Student: This site on Parafilimonas methylglyoxal synthase mixes exposed hydrophobic side chains with charges of both signs. How does a minibinder cover the former without stranding the latter?

Target: MNKIKHIAIIASPDNKTDLIEWSYFNKDALAKHEILASGNTANILEGTLNKKVNVSESGKPGEYSALRNLIEENKIDALIMFNDAEEIMHNRSLYGILETAIKNNIIIATNRTTADFVINSKLIDNEYKVSTDEKKIANKNTFTVAKTYPLAKAS

Starting binder: MSRELERLLEQAFRANRDKGWEPEDALLLAFYKLFDALEELSEEELDALFDREYERVGLDPEDAEAYERLKRRVRDGFRLYREIRRRRRRR

This is the structural model for those sequences.
């Protein structure tokens, strides 16, 4: 069963070429899902995907409060960031989005290679549920194979 | 080199520019969109076509870092396109 995912994409100007190439060569996979972006990132994606994308709150450069709220409300399934690590570490808004995404245990890609693996994974096309502890503590042991696949079910 | 290929690239470039894309990005996407028509070119022919189109659209070849970076992206994209097409031919 195919499941439409909500995928948020952020890119800095220095990483726009990776965004162009990644989104163009993955356009068929991305077309299956709802894409959220803002500013110039949305403009690029509309060109490479040849379709409209959902635009997050605009009007405040460098502000990502609307996206952070959507992540906290479990309305975002994946966050794709084309940003340098130094940029993320020194930008409270970008770091806050990443921190919120980690806390809510959503799919995260912070480089092009991981973004390729994510969008081409069979898991992105299917419903995926993983239980975690109460959000404040990363639970490294809850992501076991048993939660991703049906166990001993009618075999 | 076909004059038809150059015309198609110019049309695609203009379409991307009309959507507000910067010239470098617009040129890159124009090549990507035309790889089906460019498929039979050698990499040498692709590079020559890129050089002519880069100057035609008003980009500055004296900015050597930007020029070489964009040229490499077109070439790498072409190789990726061919790999994807090769996998699909297994059918």

Tutor: All structures and binding effects here are computed, not measured. The binder's Trp21, Leu29, Tyr32 and Leu80 cover a target patch including Ile20, Tyr24, Phe25 and Ile44. Its Asp25 pairs with target Lys16, and its Arg73 with target Asp18 and Glu21.

Student: What do Glu22Gln and Leu80Val do to the binder?

Tutor: They come out far behind in the prediction. Glu22 only grazes target Lys16, while Leu80 rests against target Phe25. The variant has no reliable pose, so its contacts cannot explain the loss.

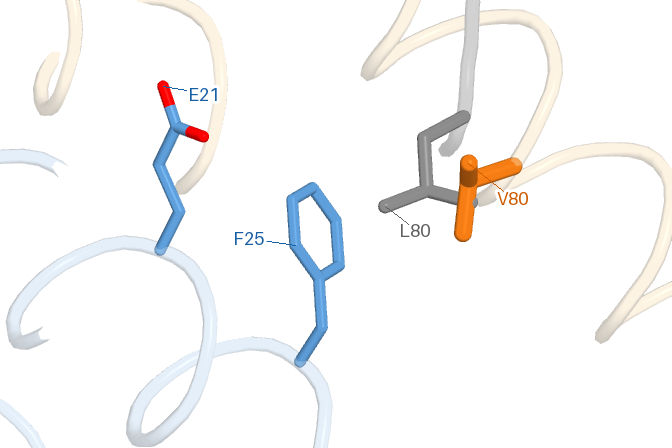
Leu80Val near target Glu21 and Phe25, with the old side chain gray, the new one orange and target residues blue. Dashes in these pictures mark polar contacts in a single prediction; the text follows the consensus of the predictions, so the two can differ.

Student: And Leu29Ala, in helix 2?

Tutor: It is expected to reduce affinity. Alanine still touches target Tyr24, but probably covers less of the ring, and neighbouring contacts rearrange.

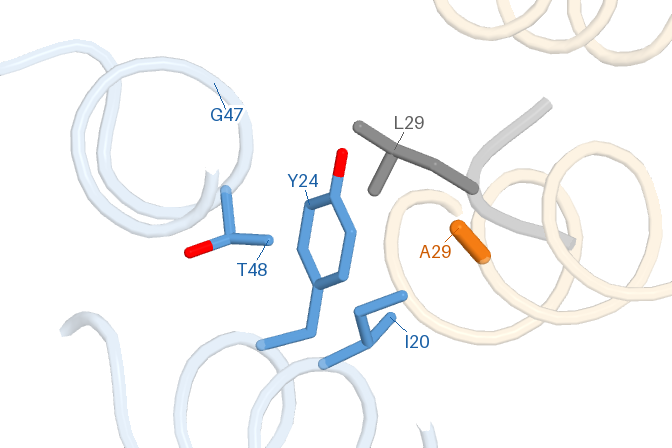
Leu29Ala with target Ile20, Tyr24, Gly47 and Thr48.

Student: What about Lys19Arg with Ile84Gln?

Tutor: That variant comes out ahead in the prediction and becomes the best design so far. Lys19, in helix 1, hardly reaches the target. Arg19 lies against target Glu46 and Gly47, forms a salt bridge with Glu46, and hydrogen-bonds through its backbone to Asn43. Position 84 brushes target Phe25 either way, so arginine is the likelier contributor, though it is not isolated.

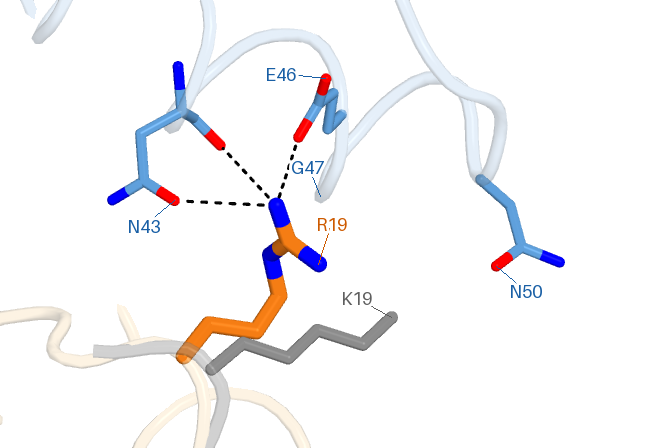
Lys19Arg with target Asn43, Glu46, Gly47 and Asn50.

Student: Suppose we add Arg19Glu, Tyr32Leu, Lys33Met and Leu80Ile?

Tutor: We expect a much weaker binder. Glu19 loses all of arginine's contacts, plausibly repelled by target Glu46. Leu32 gives up target Ile20 and a hydrogen bond, while Met33 and Ile80 keep their partners. Any of the four could contribute.

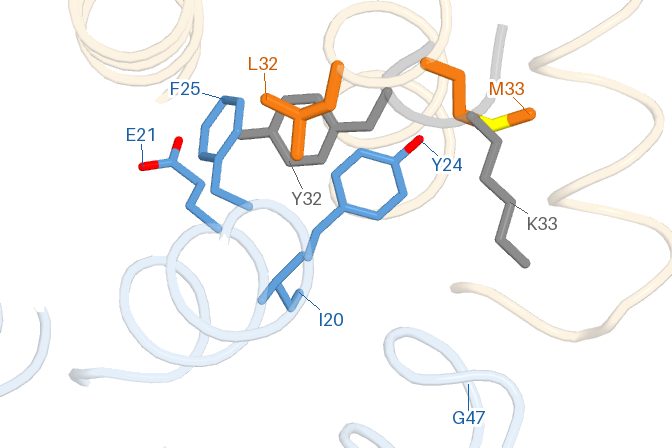
Tyr32Leu and Lys33Met with target Ile20, Glu21, Tyr24, Phe25 and Gly47.

Student: And Tyr32Leu with Lys33Arg?

Tutor: This pair is expected to enhance affinity, and both are kept. Leu32 still sits against target Glu21, Tyr24 and Phe25, and binder Leu28 takes over contact with Ile20. Arg33 stays on target Tyr24 and adds a hydrogen bond to the Gly47 backbone, which suits its long, donor-rich side chain. Leucine at 32 is therefore unlikely to explain the previous loss alone.

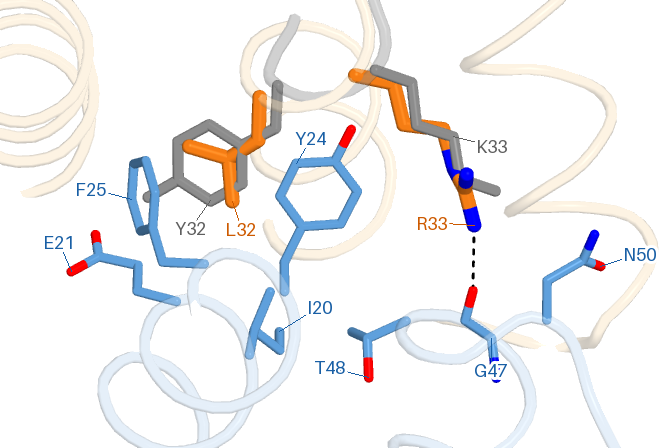
Tyr32Leu and Lys33Arg with target Glu21, Tyr24, Phe25 and Gly47.

Student: What does Phe13His do?

Tutor: It comes out behind in the prediction. Neither residue makes lasting contact with the target, so the interface offers no explanation.

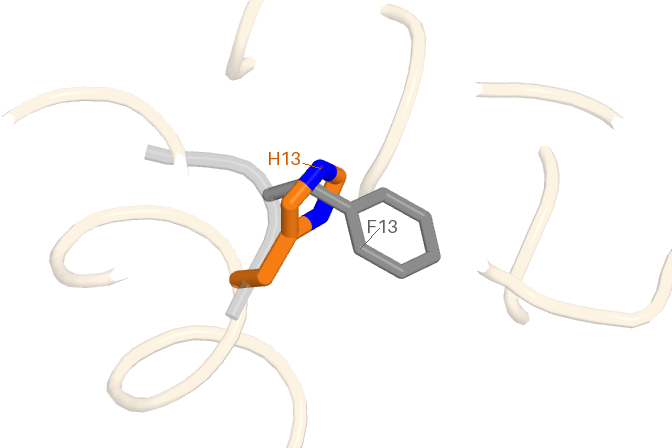
Phe13His, with no target residue close enough to draw.

Student: How about Trp21Phe with Tyr81Met?

Tutor: Expect a far weaker binder. Trp21 reaches from a loop onto target Ile20, Ile44 and Gly47, whereas Tyr81 just skims Phe25. A smaller ring may fill tryptophan's place poorly, but no dependable pose emerges to check that.

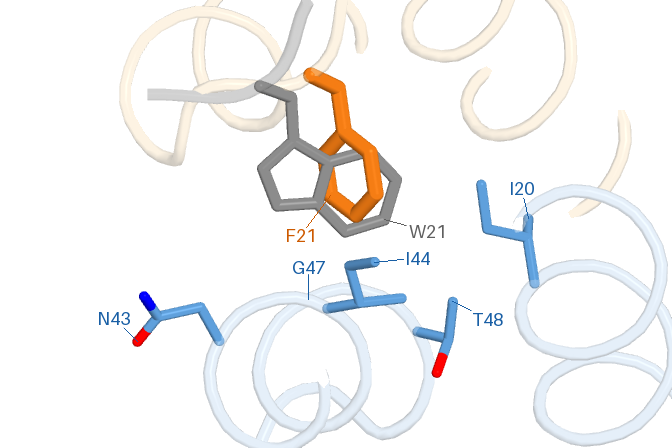
Trp21Phe with target Ile20, Asn43, Ile44, Gly47 and Thr48.

Student: What follows from Leu32Met, Arg33Glu, Arg73Lys and Gln84Lys?

Tutor: Together they are expected to reduce affinity sharply. Met32 keeps leucine's partners and Lys84 leans on target Phe25. However, Glu33 cannot donate the hydrogen bond to target Gly47, and Lys73 pairs only with target Asp18, where arginine's broader tip also engages Glu21. Those polar losses are plausible causes.

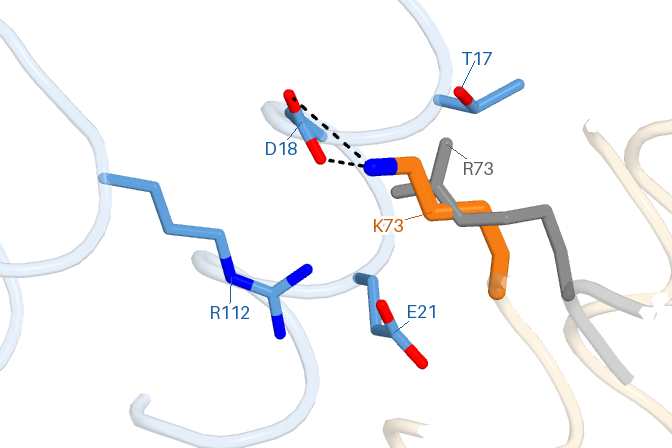
Arg73Lys with target Thr17, Asp18, Glu21 and Arg112.

Student: And Leu32Tyr with Gln84Val?

Tutor: The variant comes out well behind in the prediction. Tyr32 regains target Ile20 and its backbone hydrogen bond to Tyr24, while Val84 loses a faint touch on Phe25. These contacts do not explain such a drop.

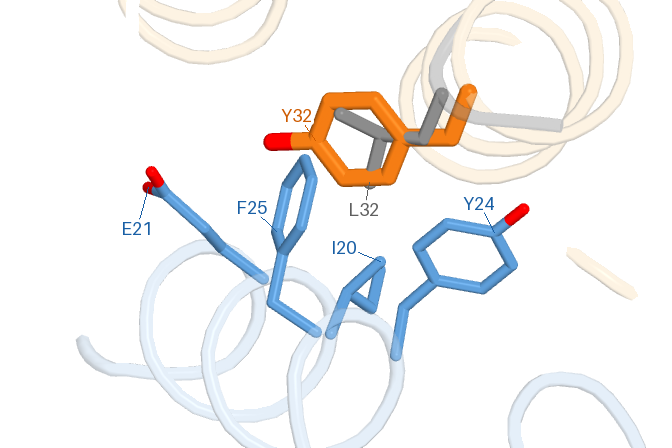
Leu32Tyr with target Ile20, Glu21, Tyr24 and Phe25.

Student: What about Leu8Phe, Leu38Ala, Glu62Gly and Tyr81Ser?

Tutor: This is expected to be a stronger binder, and all four carry forward. The first three lie away from the target, but Ser81, in helix 4, settles against its Phe25. Binder Asp36 also gains a hydrogen bond to target Tyr24 and a salt bridge with Lys27. The helices may seat differently, though no single mutation can be credited.

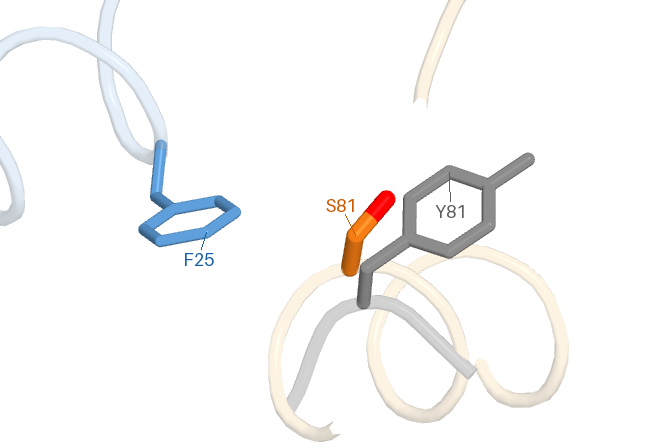
Tyr81Ser beside target Phe25.

Student: How do Trp21Ala and Leu80Val fare?

Tutor: They come out far behind in the prediction. The binder adopts another pose: position 21 moves from target Ile20, Ile44 and Gly47 to Tyr24 and Phe25, and position 80 from Phe25 to Lys16. Shrinking two hydrophobic side chains may remove what holds it in register.

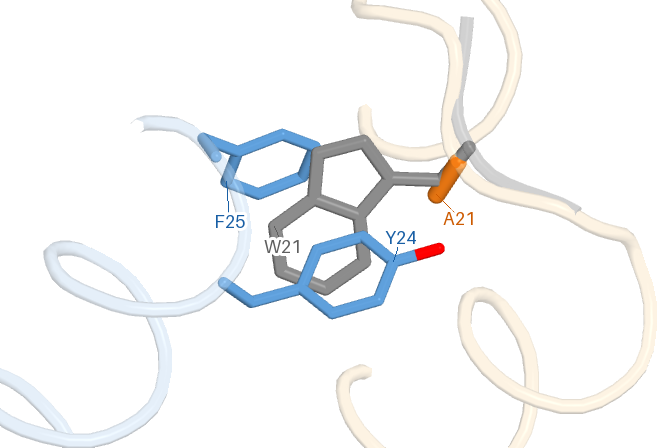
Trp21Ala near target Tyr24 and Phe25, with the old binder laid onto the new pose.

Student: And Asp25Leu with Leu28Val?

Tutor: Affinity is expected to fall steeply. Both original residues touch target Ile20, and Asp25 pairs with Lys16. Leucine cannot form that salt bridge and valine has less reach, but without a trustworthy pose these remain guesses.

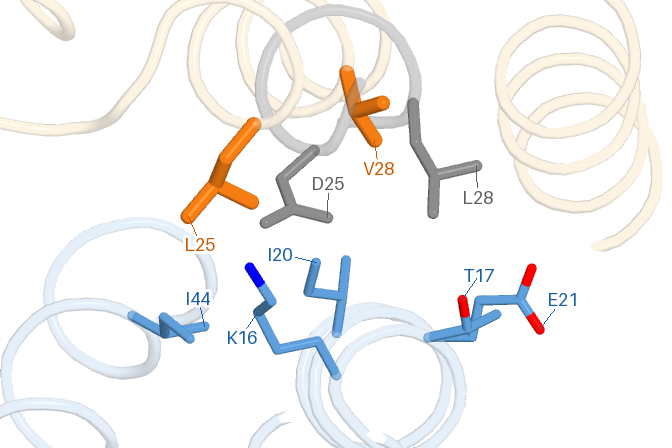
Asp25Leu and Leu28Val with target Lys16, Thr17, Ile20, Glu21 and Ile44.

Student: What happens with Arg19Pro and Asp36Ser?

Tutor: We expect a weaker binder. The hydrogen bonds to target Asn43 and Tyr24 survive, but Pro19 leaves target Gly47, and Ser36 loses both the packing on Tyr24 and the salt bridge with Lys27. Reach and charge may both matter.

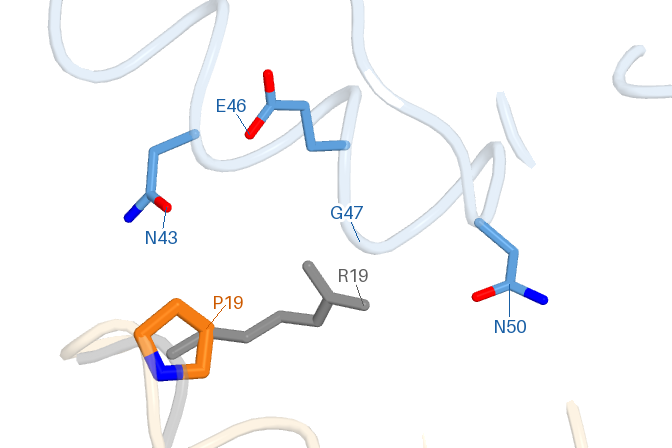
Arg19Pro with target Asn43, Glu46, Gly47 and Asn50.

Student: And Ala15Leu, in helix 1?

Tutor: It comes out ahead in the prediction and joins the best design so far. Neither residue holds a target contact, but binder Trp21 gains a hydrogen bond to the target's Asn43 backbone. Leucine may help position the tryptophan's loop.

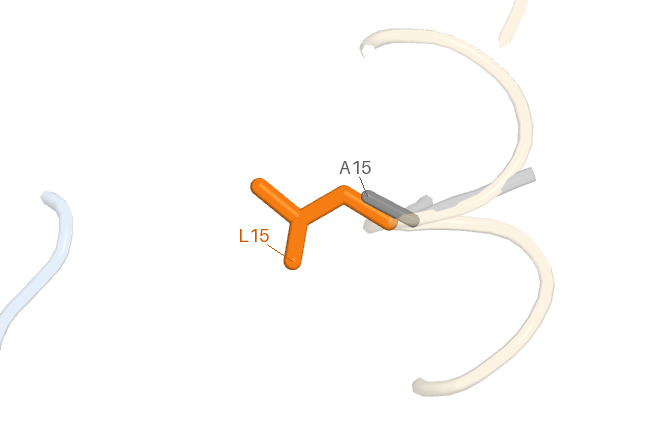
Ala15Leu, with no target residue close enough to draw.

Student: What about Leu29Gln?

Tutor: That is expected to reduce affinity. Glutamine still meets target Tyr24 and Thr48, but binder Arg33 loses its bond to target Gly47. Taken with alanine's result, this suggests the position needs both bulk and nonpolar character.

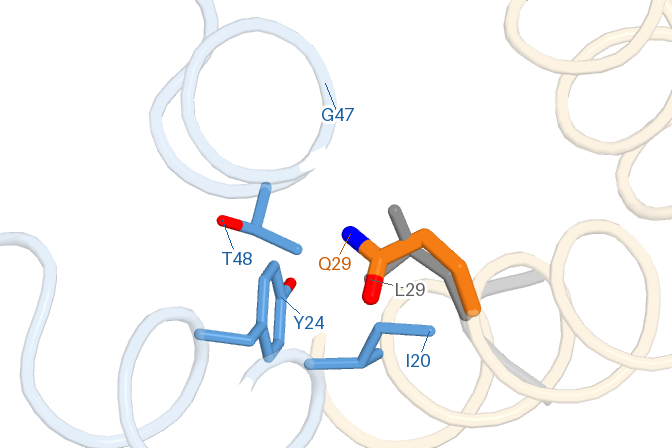
Leu29Gln with target Ile20, Tyr24, Gly47 and Thr48.

Student: And Trp21Tyr with Asp25Glu?

Tutor: It is expected to be a much weaker binder. Tyr21 keeps tryptophan's packing partners, but its hydrogen bond shifts from the target's Asn43 backbone to that of Ile44. Glu25 still touches target Lys16 and Ile20 yet loses the salt bridge. Even conservative swaps may upset the geometry here.

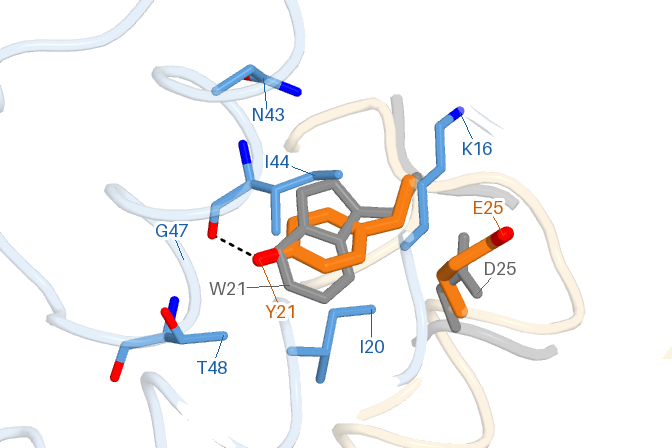
Trp21Tyr and Asp25Glu with target Lys16, Ile20, Asn43 and Ile44.

Student: Which design is best overall?

Tutor: The Ala15Leu variant, which also carries Leu8Phe, Lys19Arg, Tyr32Leu, Lys33Arg, Leu38Ala, Glu62Gly, Tyr81Ser and Ile84Gln. It comes out far ahead of the start in the prediction, with a confidently modelled interface.

Final binder: MSRELERFLEQAFRLNRDRGWEPEDALLLAFLRLFDAAEELSEEELDALFDREYERVGLDPGDAEAYERLKRRVRDGFRLSREQRRRRRRR

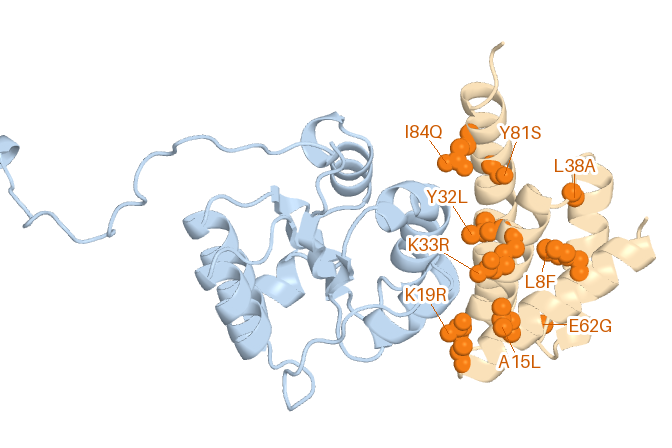
The final complex, with the target pale blue, the binder pale orange and side chains that differ from the start as orange spheres.

Student: So what does this target want?

Tutor: The predictions favor a hydrophobic centre: binder Trp21 on target Ile20 and Ile44, and leucines at binder positions 29, 32 and 80 covering target Tyr24 and Phe25. Around it, they favor binder aspartates at 25 and 36 facing target Lys16 and Lys27, and Arg73 facing target Asp18 and Glu21. Binder arginines at 19 and 33 reach target Gly47, while Leu15 seems to help indirectly.

They disfavor a small or polar residue at binder position 29, and histidine at 13. Replacing Trp21 or Asp25, shortening Leu80, and putting glutamate at 19 or 33 also look best avoided, though those mutations appear only alongside others.